Biochemist: The target is single-stranded DNA-binding protein from Methanobrevibacter sp., possibly just one domain of it: MLNKLILAGRLTADPIWKEGKENEFATFTLAINQNPKDDSCEFIDCTCGSHLNNAIDHLHKGDKIAVMGRFSNRKFTRKDGSTGVSATLYVDELEFIDVKAPEVEEPAPEPVKEAPTPKTTRRAK

The starting design is a 94-residue minibinder: ESMELRQFKKIAEEYKGTPVEELLEEAFNKAEEYKNKPEKDDEFFDIMDKRANEYLQKYKDSPEPSAFSKISYLVGMVESPKELMKQLSKALGR

Here is the predicted structure of the unmutated complex.
């Protein structure tokens, strides 16, 4: 049966690696802008299998990507016994939208002097 | 009402009494510490990013799979620690 979502969004945090039965898999959450007029944002959880490991190793908080995969609502139980629902995308394909060069960024001559620190959200506005 | 405040209110209500609420309280307290130190805004946001990732790692198998990352994202979208403190005060009922 047809079940496809194609979404573009930004990672809300670095991906988290988890242990599956046979292989590690990764999870992350995307922030999806729905309406630029009112600056609204929705979130979707993404699960990635091992075929995407190399791409996932290059993802960081704030990166903009396009994902395609299968949608599913995942139910979970909160501490108070109530049921939560998480919109989940099981990712089949992933594309970088905002190309992030793996080399040291060098827009103006700045000496390399430290390990990179995550600058949070890239000051997204 | 900003998008960030709307989302903080939803998260605070949905995750009352959980470690997610603990992160929100921690963000409020840290924002209060930094509210009058604008030259240290980058330090504040770095601290909160690290703390949110620590919660995310600690509770990665919990039933609240994405709430910590949403908080990290939303904190980073707020203009300043002073504004974040104001928003979290409202979201936490202070």
């Amino acid at each position: 049966m047809l079940n496809k979502l194609i979404l573009a969004g930004r990672l809300t945090a670095d991906p988290i690696w988890k242990e599956g039965k046979e292989n590690e898999f990764a999870t992350f959450t995307l922030a999806i802008n729905q309406n630029p007029k009112d600056d609204s944002c929705e979130f979707i959880d993404c699960t990635c299998g091992s075929h995407l490991n190399n791409a996932i190793d290059h993802l960081h908080k704030g990166d903009k990507i396009a994902v395609m995969g299968r949608f599913s609502n995942r139910k979970f139980t909160r501490k108070d016994g109530s049921t939560g629902v998480s919109a989940t995308l099981y990712v089949d394909e992933l594309e970088f939208i905002d190309v992030k060069a793996p080399e040291v960024e060098e827009p103006a001559p700045e000496p390399v002097k430290e390990a990179p620190t995550p600058k949070t959200t890239r000051r997204a506005k | 009402e900003s998008m960030e405040l709307r989302q903080f209110k939803k998260i605070a209500e949905e995750y009352k009494g959980t470690p997610v609420e603990e992160l929100l309280e921690e963000a409020f307290n840290k924002a209060e510490e930094y509210k009058n130190k604008p030259e240290k805004d980058d330090e504040f946001f770095d601290i909160m990013d690290k703390r949110a990732n620590e919660y995310l790692q600690k509770y990665k198998d919990s039933p609240e799979p994405s709430a910590f990352s949403k908080i990290s994202y939303l904190v980073g979208m707020v203009e300043s620690p002073k504004e974040l403190m104001k928003q979290l005060s409202k979201a936490l009922g202070r």

Where does it sit?

Structural biologist: Mostly against the target's strands. Binder helix 4 lies over T12, T29, A31 and F43, helix 1 reaches C41 and R78, and helix 3 meets I16 and K61. All the structures and outcomes here are computed, and none has been checked by experiment.

Biochemist: Start with S69I in the binder's helix 4. The serine hydrogen-bonds to target T12 and T29 and rests against T12.

Structural biologist: The variant ranks far worse, and no reliable binding pose emerges. Isoleucine has no hydroxyl for those threonines, and its branched side chain may crowd them.

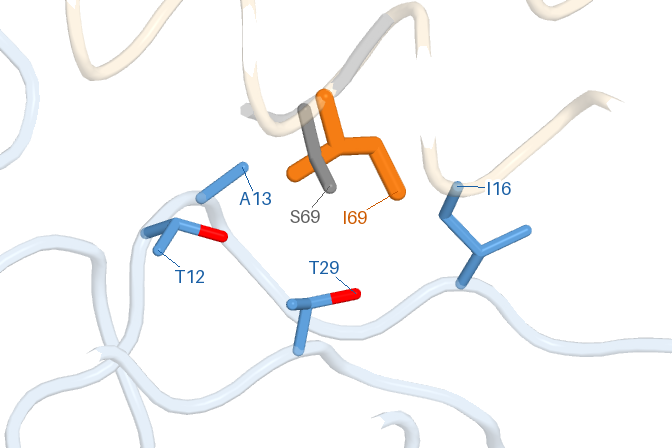
S69I near target T12, A13, I16 and T29, with the old side chain gray, the new one orange and target residues blue. Each close-up shows one of several predicted models, with close polar atoms joined by dashes; the discussion ignores those that don't recur across predictions.

Biochemist: What about K60E/D61F, in the loop before helix 4? K60 leans on target I16 and makes a backbone hydrogen bond to K18, which D61 only grazes.

Structural biologist: Predicted affinity falls. The backbone bond survives, but E60 leaves I16, F61 finds no stable partner, and binder S66 comes off target T29. Lysine's longer hydrocarbon stretch may suit I16 better, though either edit could be responsible.

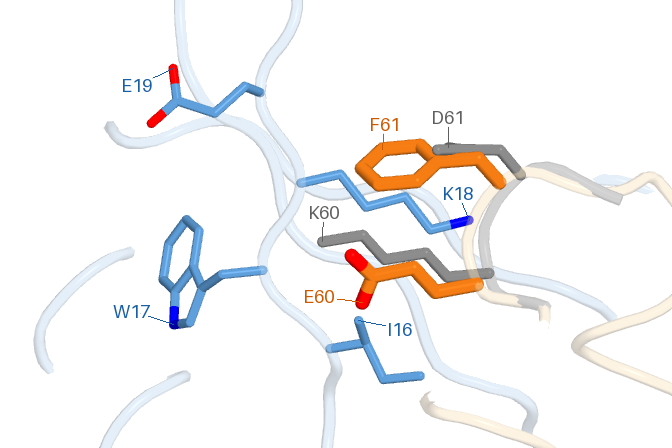
K60E/D61F beside target I16, W17 and K18.

Biochemist: And E14N/K86R? E14, in helix 1, forms a salt bridge with target R78, while K86 in helix 5 has no regular contact.

Structural biologist: That ranks worse. N14 loses the bridge, and R86 just brushes target D38. The binder shifts, bringing its A91 onto target F43 but pulling M3 and Q7 off target C41. Removing the charge may loosen helix 1, but that edit isn't tested alone.

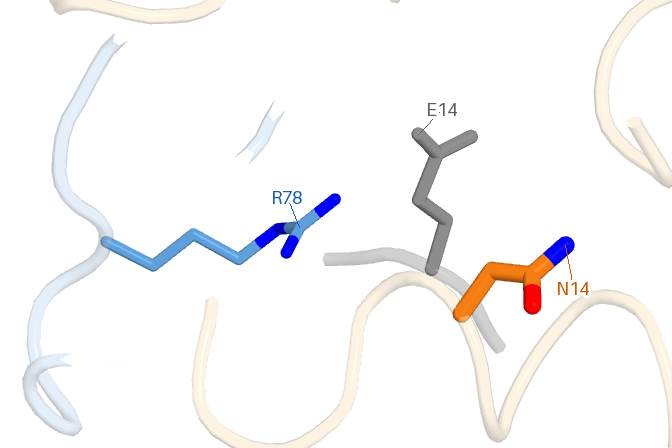
E14N with target R78.

Biochemist: How does Y73V fare? That helix 4 tyrosine covers target T12, A31 and F43.

Structural biologist: It is predicted to bind more weakly. Valine keeps T12 and F43 but misses A31, and as the pose moves, binder S66 and S69 both lose target T29. The ring probably fills space that valine cannot.

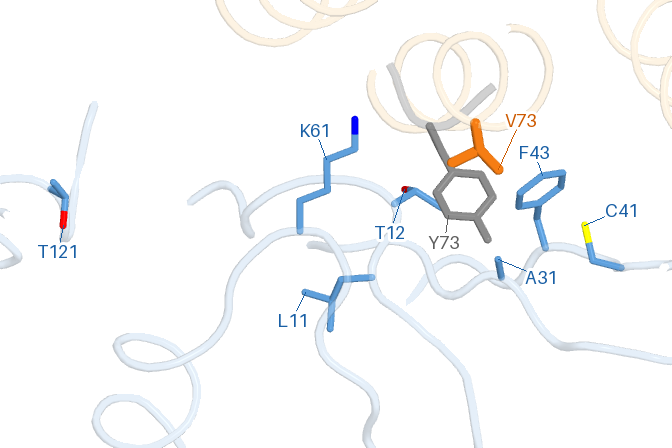
Y73V among target T12, A31 and F43.

Biochemist: D42S/D49Y changes two helix 3 aspartates, which pair with target R123 and K61 respectively.

Structural biologist: Predicted affinity is lower. Both salt bridges go, with S42 left unpartnered and Y49 hardly reaching K61. The binder moves, and its S66 and S69 again lose target T29. Neutral side chains presumably complement these basic residues less well, though the two losses can't be separated.

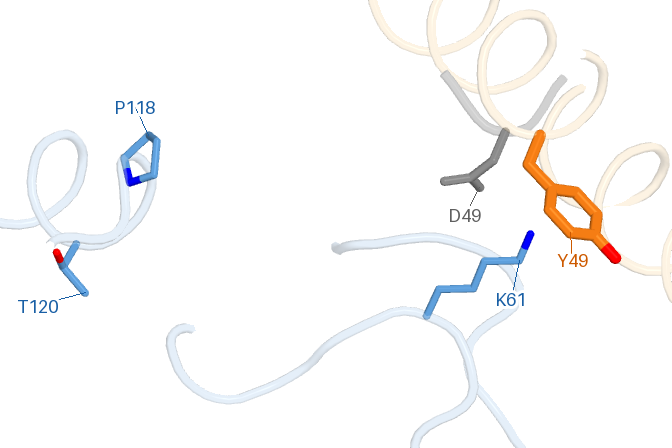
D49Y near target K61, P118 and T120.

Biochemist: What does Y15W/K70R do? Y15 in helix 1 skims target F76, and K70 in helix 4 lies against F43.

Structural biologist: It ranks better and becomes the current lead. W15 stacks against target F76 and R78, while R70 keeps F43 and adds a salt bridge to D45. In the shifted pose, binder Y59 and E64 meet target K79, although K60 loses I16 and K18, and S66 its packing against T29. The larger ring and the new charge pair could both contribute.

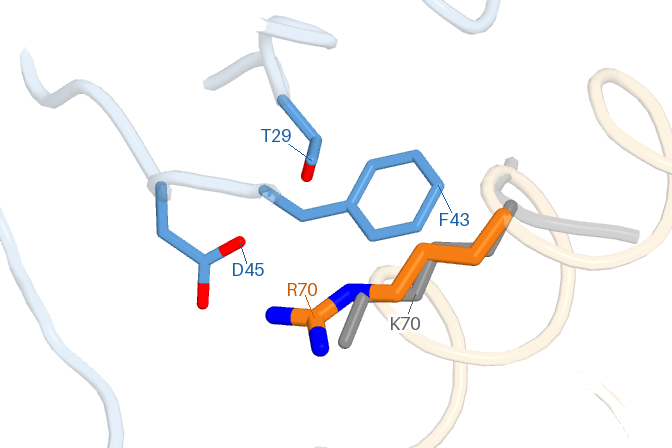
K70R with target T29, F43 and D45.

Biochemist: On that background, P19E? The helix 2 proline has no lasting contact with the target.

Structural biologist: Predicted affinity rises, so the current lead now includes it. E19 pairs with target K79, and the pose adjusts. Binder K60 regains I16 and K18, while Y59 and E64 leave K79 and E14 loses a backbone hydrogen bond to R78. Giving that loop lysine an acidic partner is the likely benefit.

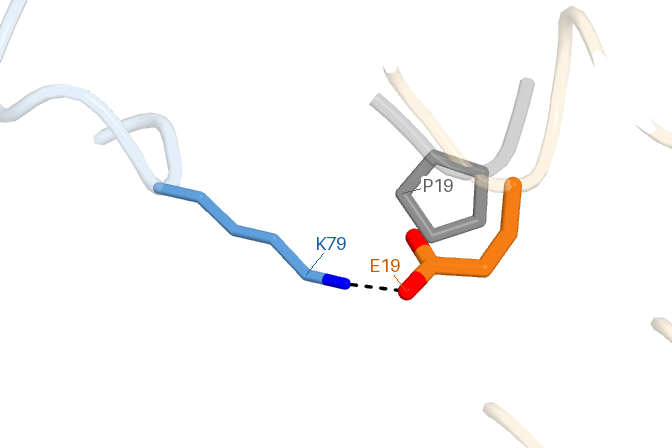
P19E beside target K79.

Biochemist: E79P/S80D sits in a binder loop, where neither residue steadily touches the target.

Structural biologist: This one ranks far worse. Neither new residue makes contact either, but the binder shifts and its M3 loses target C41. The contacts hardly explain so large a drop. Proline or the aspartate might disturb the loop's shape.

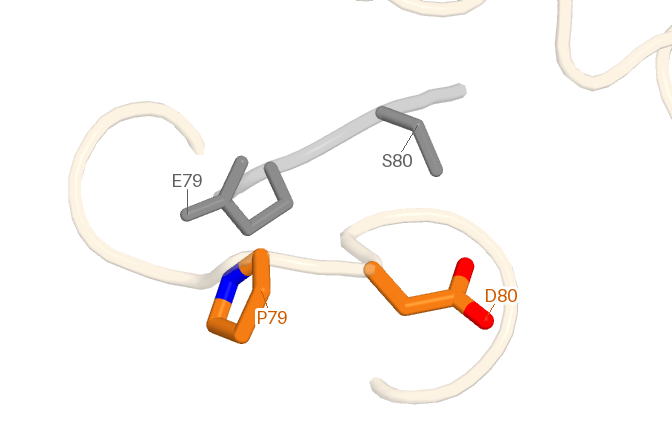
E79P/S80D, with no target residue near enough to draw.

Biochemist: Take S66A/Y73K in helix 4. S66 now only lightly contacts target T29 and D45, and Y73 still covers T12, A31 and F43.

Structural biologist: Predicted affinity falls sharply, and the complex cannot be placed with confidence. A charged, flexible lysine seems ill suited to that largely nonpolar patch, although losing the serine hydroxyl may matter too.

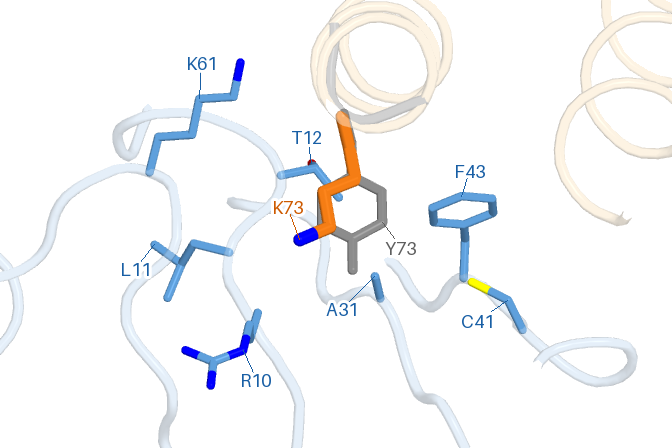
Y73K laid onto the earlier design's pose, near target T12, A31 and F43.

Biochemist: What if E14D shortens the acid that pairs with target R78?

Structural biologist: The variant is predicted to bind more weakly. D14 keeps that bridge, but binder E19 loses its own to target K79, which binder T18 touches instead. Perhaps the shorter acid makes both pairs harder to form in this design.

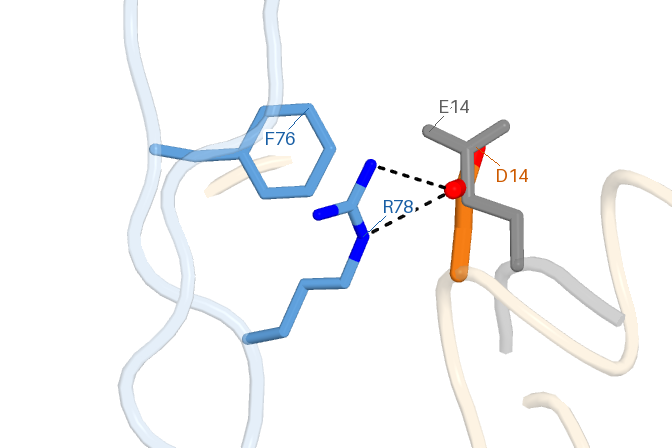
E14D with target F76 and R78.

Biochemist: And Q57E/S72I? Q57 in helix 3 grazes target I16, and S72 in helix 4 hydrogen-bonds to K61.

Structural biologist: It ranks worse. E57 has no stable contact, and I72 merely rests against K61. Binder S69 gains a hydrogen bond to target T29 but stops packing against T12. Losing the lysine's polar partner is a plausible cost, though Q57E may share the blame.

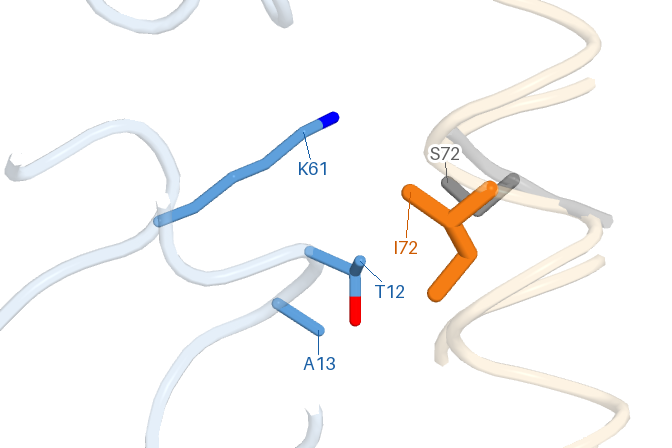
S72I near target T12, A13 and K61, with the old binder laid onto the new pose.

Biochemist: How about L56M/P65L? L56 in helix 3 sits on target I16, and P65 in helix 4 on F76.

Structural biologist: Predicted affinity is higher, and this becomes the current lead. M56 spans target A13 and I16, and L65 also settles on I16. Binder S66 gains a hydrogen bond to T29, while S69 loses its packing against T12. Together the edits probably bury the hydrophobic I16 more fully.

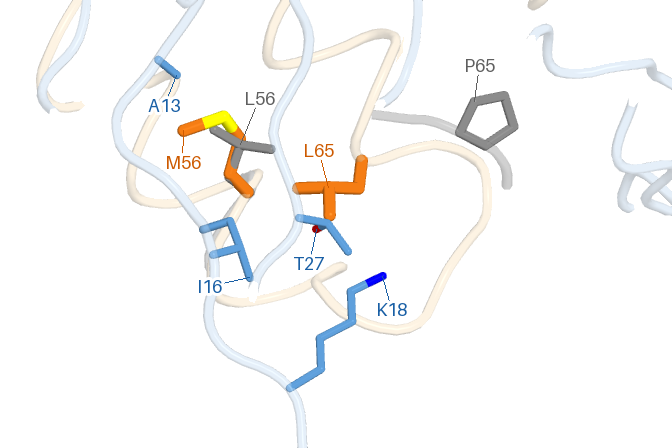
L56M/P65L around target A13 and I16, with the old binder laid onto the new pose.

Biochemist: Now D42Y by itself. In the current lead, that aspartate only brushes target R122.

Structural biologist: Predicted affinity is about the same, and the edit isn't kept. Y42 has no consistent contact, so there seems to be little to gain or lose here in this design.

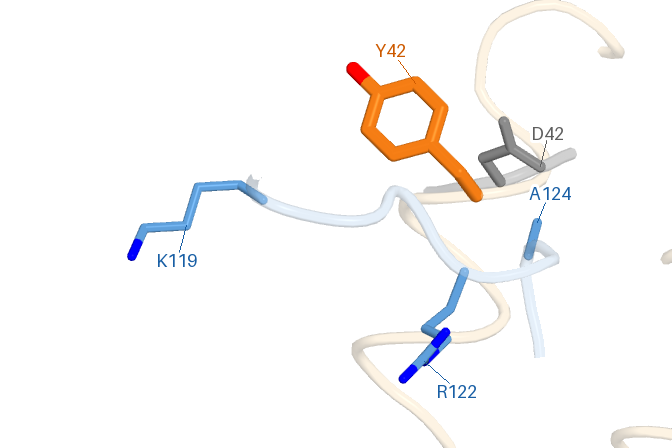
D42Y near target K119, R122 and A124.

Biochemist: E79K reverses the charge of a binder loop residue that also just skims target R122.

Structural biologist: It ranks about level, leaving the current lead unchanged. The pose shifts and the new lysine has no steady partner, which suggests this position's charge matters little.

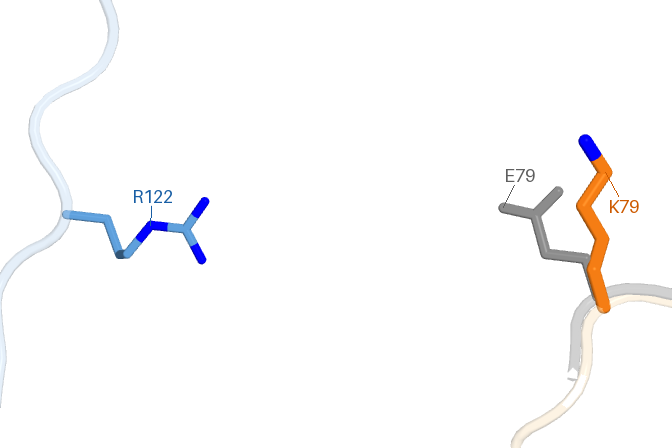
E79K with target R122.

Biochemist: What of E14D in this background? E14 now has a salt bridge, packing and a backbone hydrogen bond with target R78.

Structural biologist: Predicted affinity is essentially unchanged, and glutamate stays. D14 keeps only the backbone bond, so the bridge looks dispensable here. This time binder E19 holds on to target K79, which may explain the difference from before.

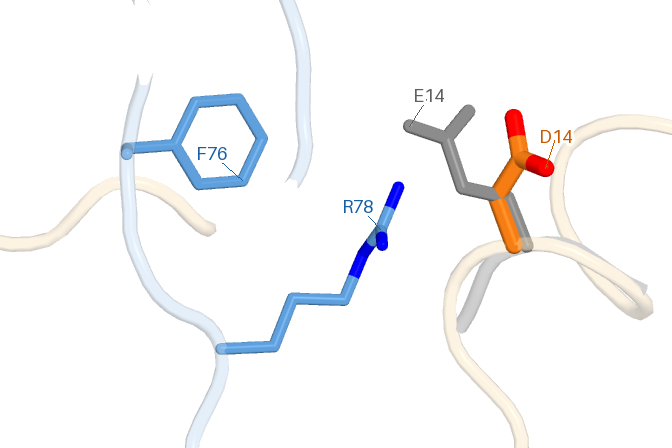
E14D beside target F76 and R78.

Biochemist: Consider M56Y/S80D. M56 covers target A13 and I16, while S80 has no stable contact.

Structural biologist: The variant is predicted to bind much more weakly. Y56 keeps both contacts and adds a hydrogen bond to the backbone of target D14, while D80 has no partner. Binder S69 regains packing against T12, but E14 loses its bridge to R78. Those changes don't account for the drop. S80D appears in two steep declines, making it a suspect, but never on its own.

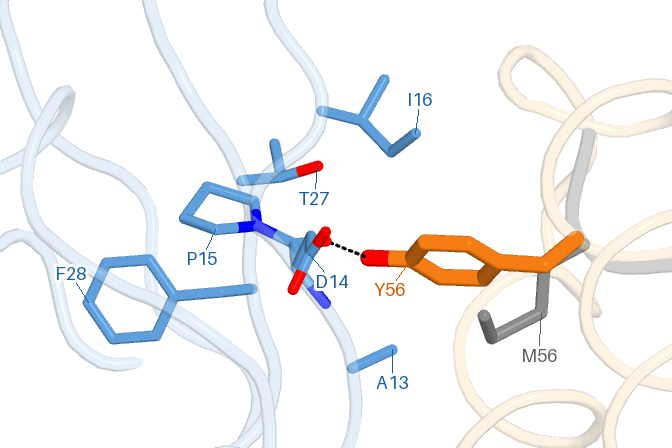
M56Y among target A13, D14 and I16.

Biochemist: What happens with S69D? The serine currently hydrogen-bonds to target T12.

Structural biologist: It ranks far worse. D69 keeps that bond and also presses against T12, but binder S66 loses its bond to T29. Burying a charge is probably costly. Taken with S69I, this points to a tight spot suited to a small, neutral, polar residue.

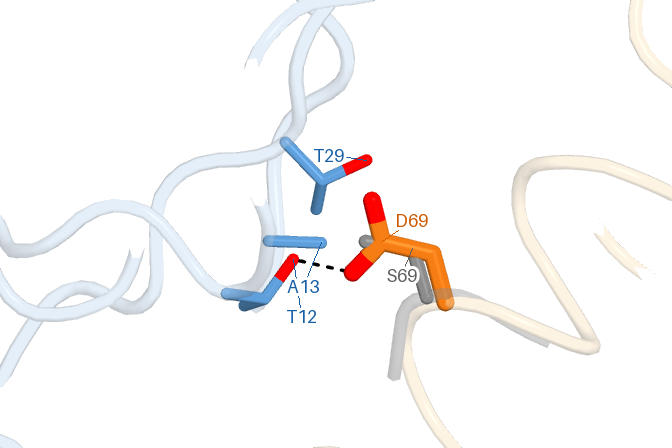
S69D with target T12, A13 and T29.

Biochemist: And S66Y, replacing the serine that hydrogen-bonds to target T29 and D45?

Structural biologist: Predicted affinity drops. Y66 lies against D45 but makes neither bond, probably because its hydroxyl sits too far from the helix. Binder E4 moves away from the like-charged target D39, but any relief is evidently too small.

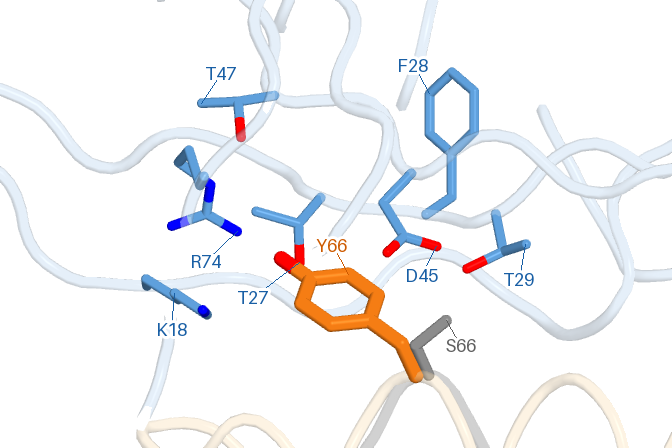
S66Y near target T27, T29 and D45.

Biochemist: What about Q7F/M56L? Q7 in helix 1 hydrogen-bonds to the backbone of target C41 and touches F43, while M56 covers A13 and I16.

Structural biologist: That ranks worse. F7 lies against C41 and F43 but cannot make the hydrogen bond, L56 scarcely reaches its two partners, and binder M3 loses target D39. Either the missing bond or the looser packing could explain it.

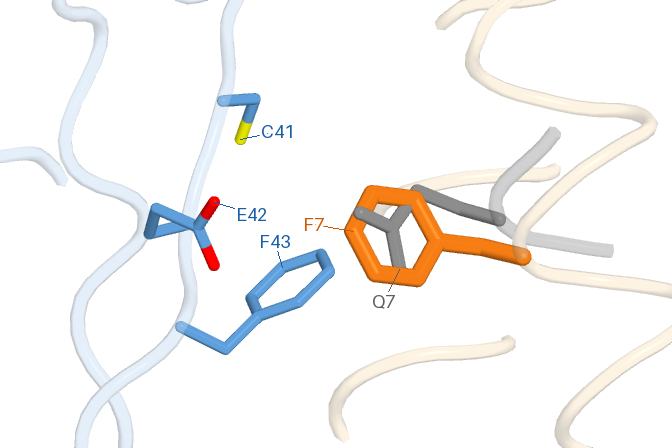
Q7F with target C41, E42 and F43.

Biochemist: Which design comes out best overall?

Structural biologist: The one carrying Y15W/P19E/L56M/P65L/K70R. It ranks far better than the start, and its predicted interface is confident. Its sequence is: ESMELRQFKKIAEEWKGTEVEELLEEAFNKAEEYKNKPEKDDEFFDIMDKRANEYMQKYKDSPELSAFSRISYLVGMVESPKELMKQLSKALGR

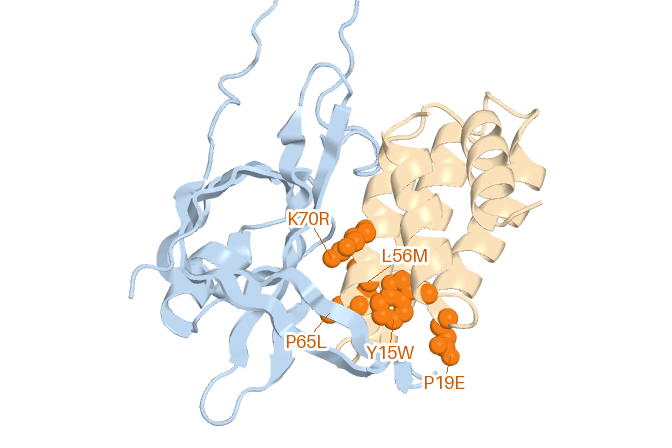
The final complex, with the target pale blue, the binder pale orange and side chains that differ from the start as orange spheres.

Biochemist: So what does this target want from a binder?

Structural biologist: The predictions favor a closely fitted helix 4, with small hydroxyl side chains at binder positions 66 and 69 for target T29, D45 and T12, and a large aromatic at 73 over T12, A31 and F43.

Around that core they favor an acid at 19 for target K79, tryptophan at 15 against F76 and R78, arginine at 70 for D45, and methionine at 56 with leucine at 65 over I16. Except for position 19, those gains come from paired edits. On similarly shared evidence, they favor keeping binder Q7 for the target's C41 backbone, K60 for I16, and D49 and S72 for K61. Glutamate is the safer choice at 14, while 42 and 79 tolerate some change.

They argue against bulk or charge at 69, a large ring at 66 and a small side chain at 73. Lysine at 73 and aspartate at 80 also call for caution, though neither is tested alone.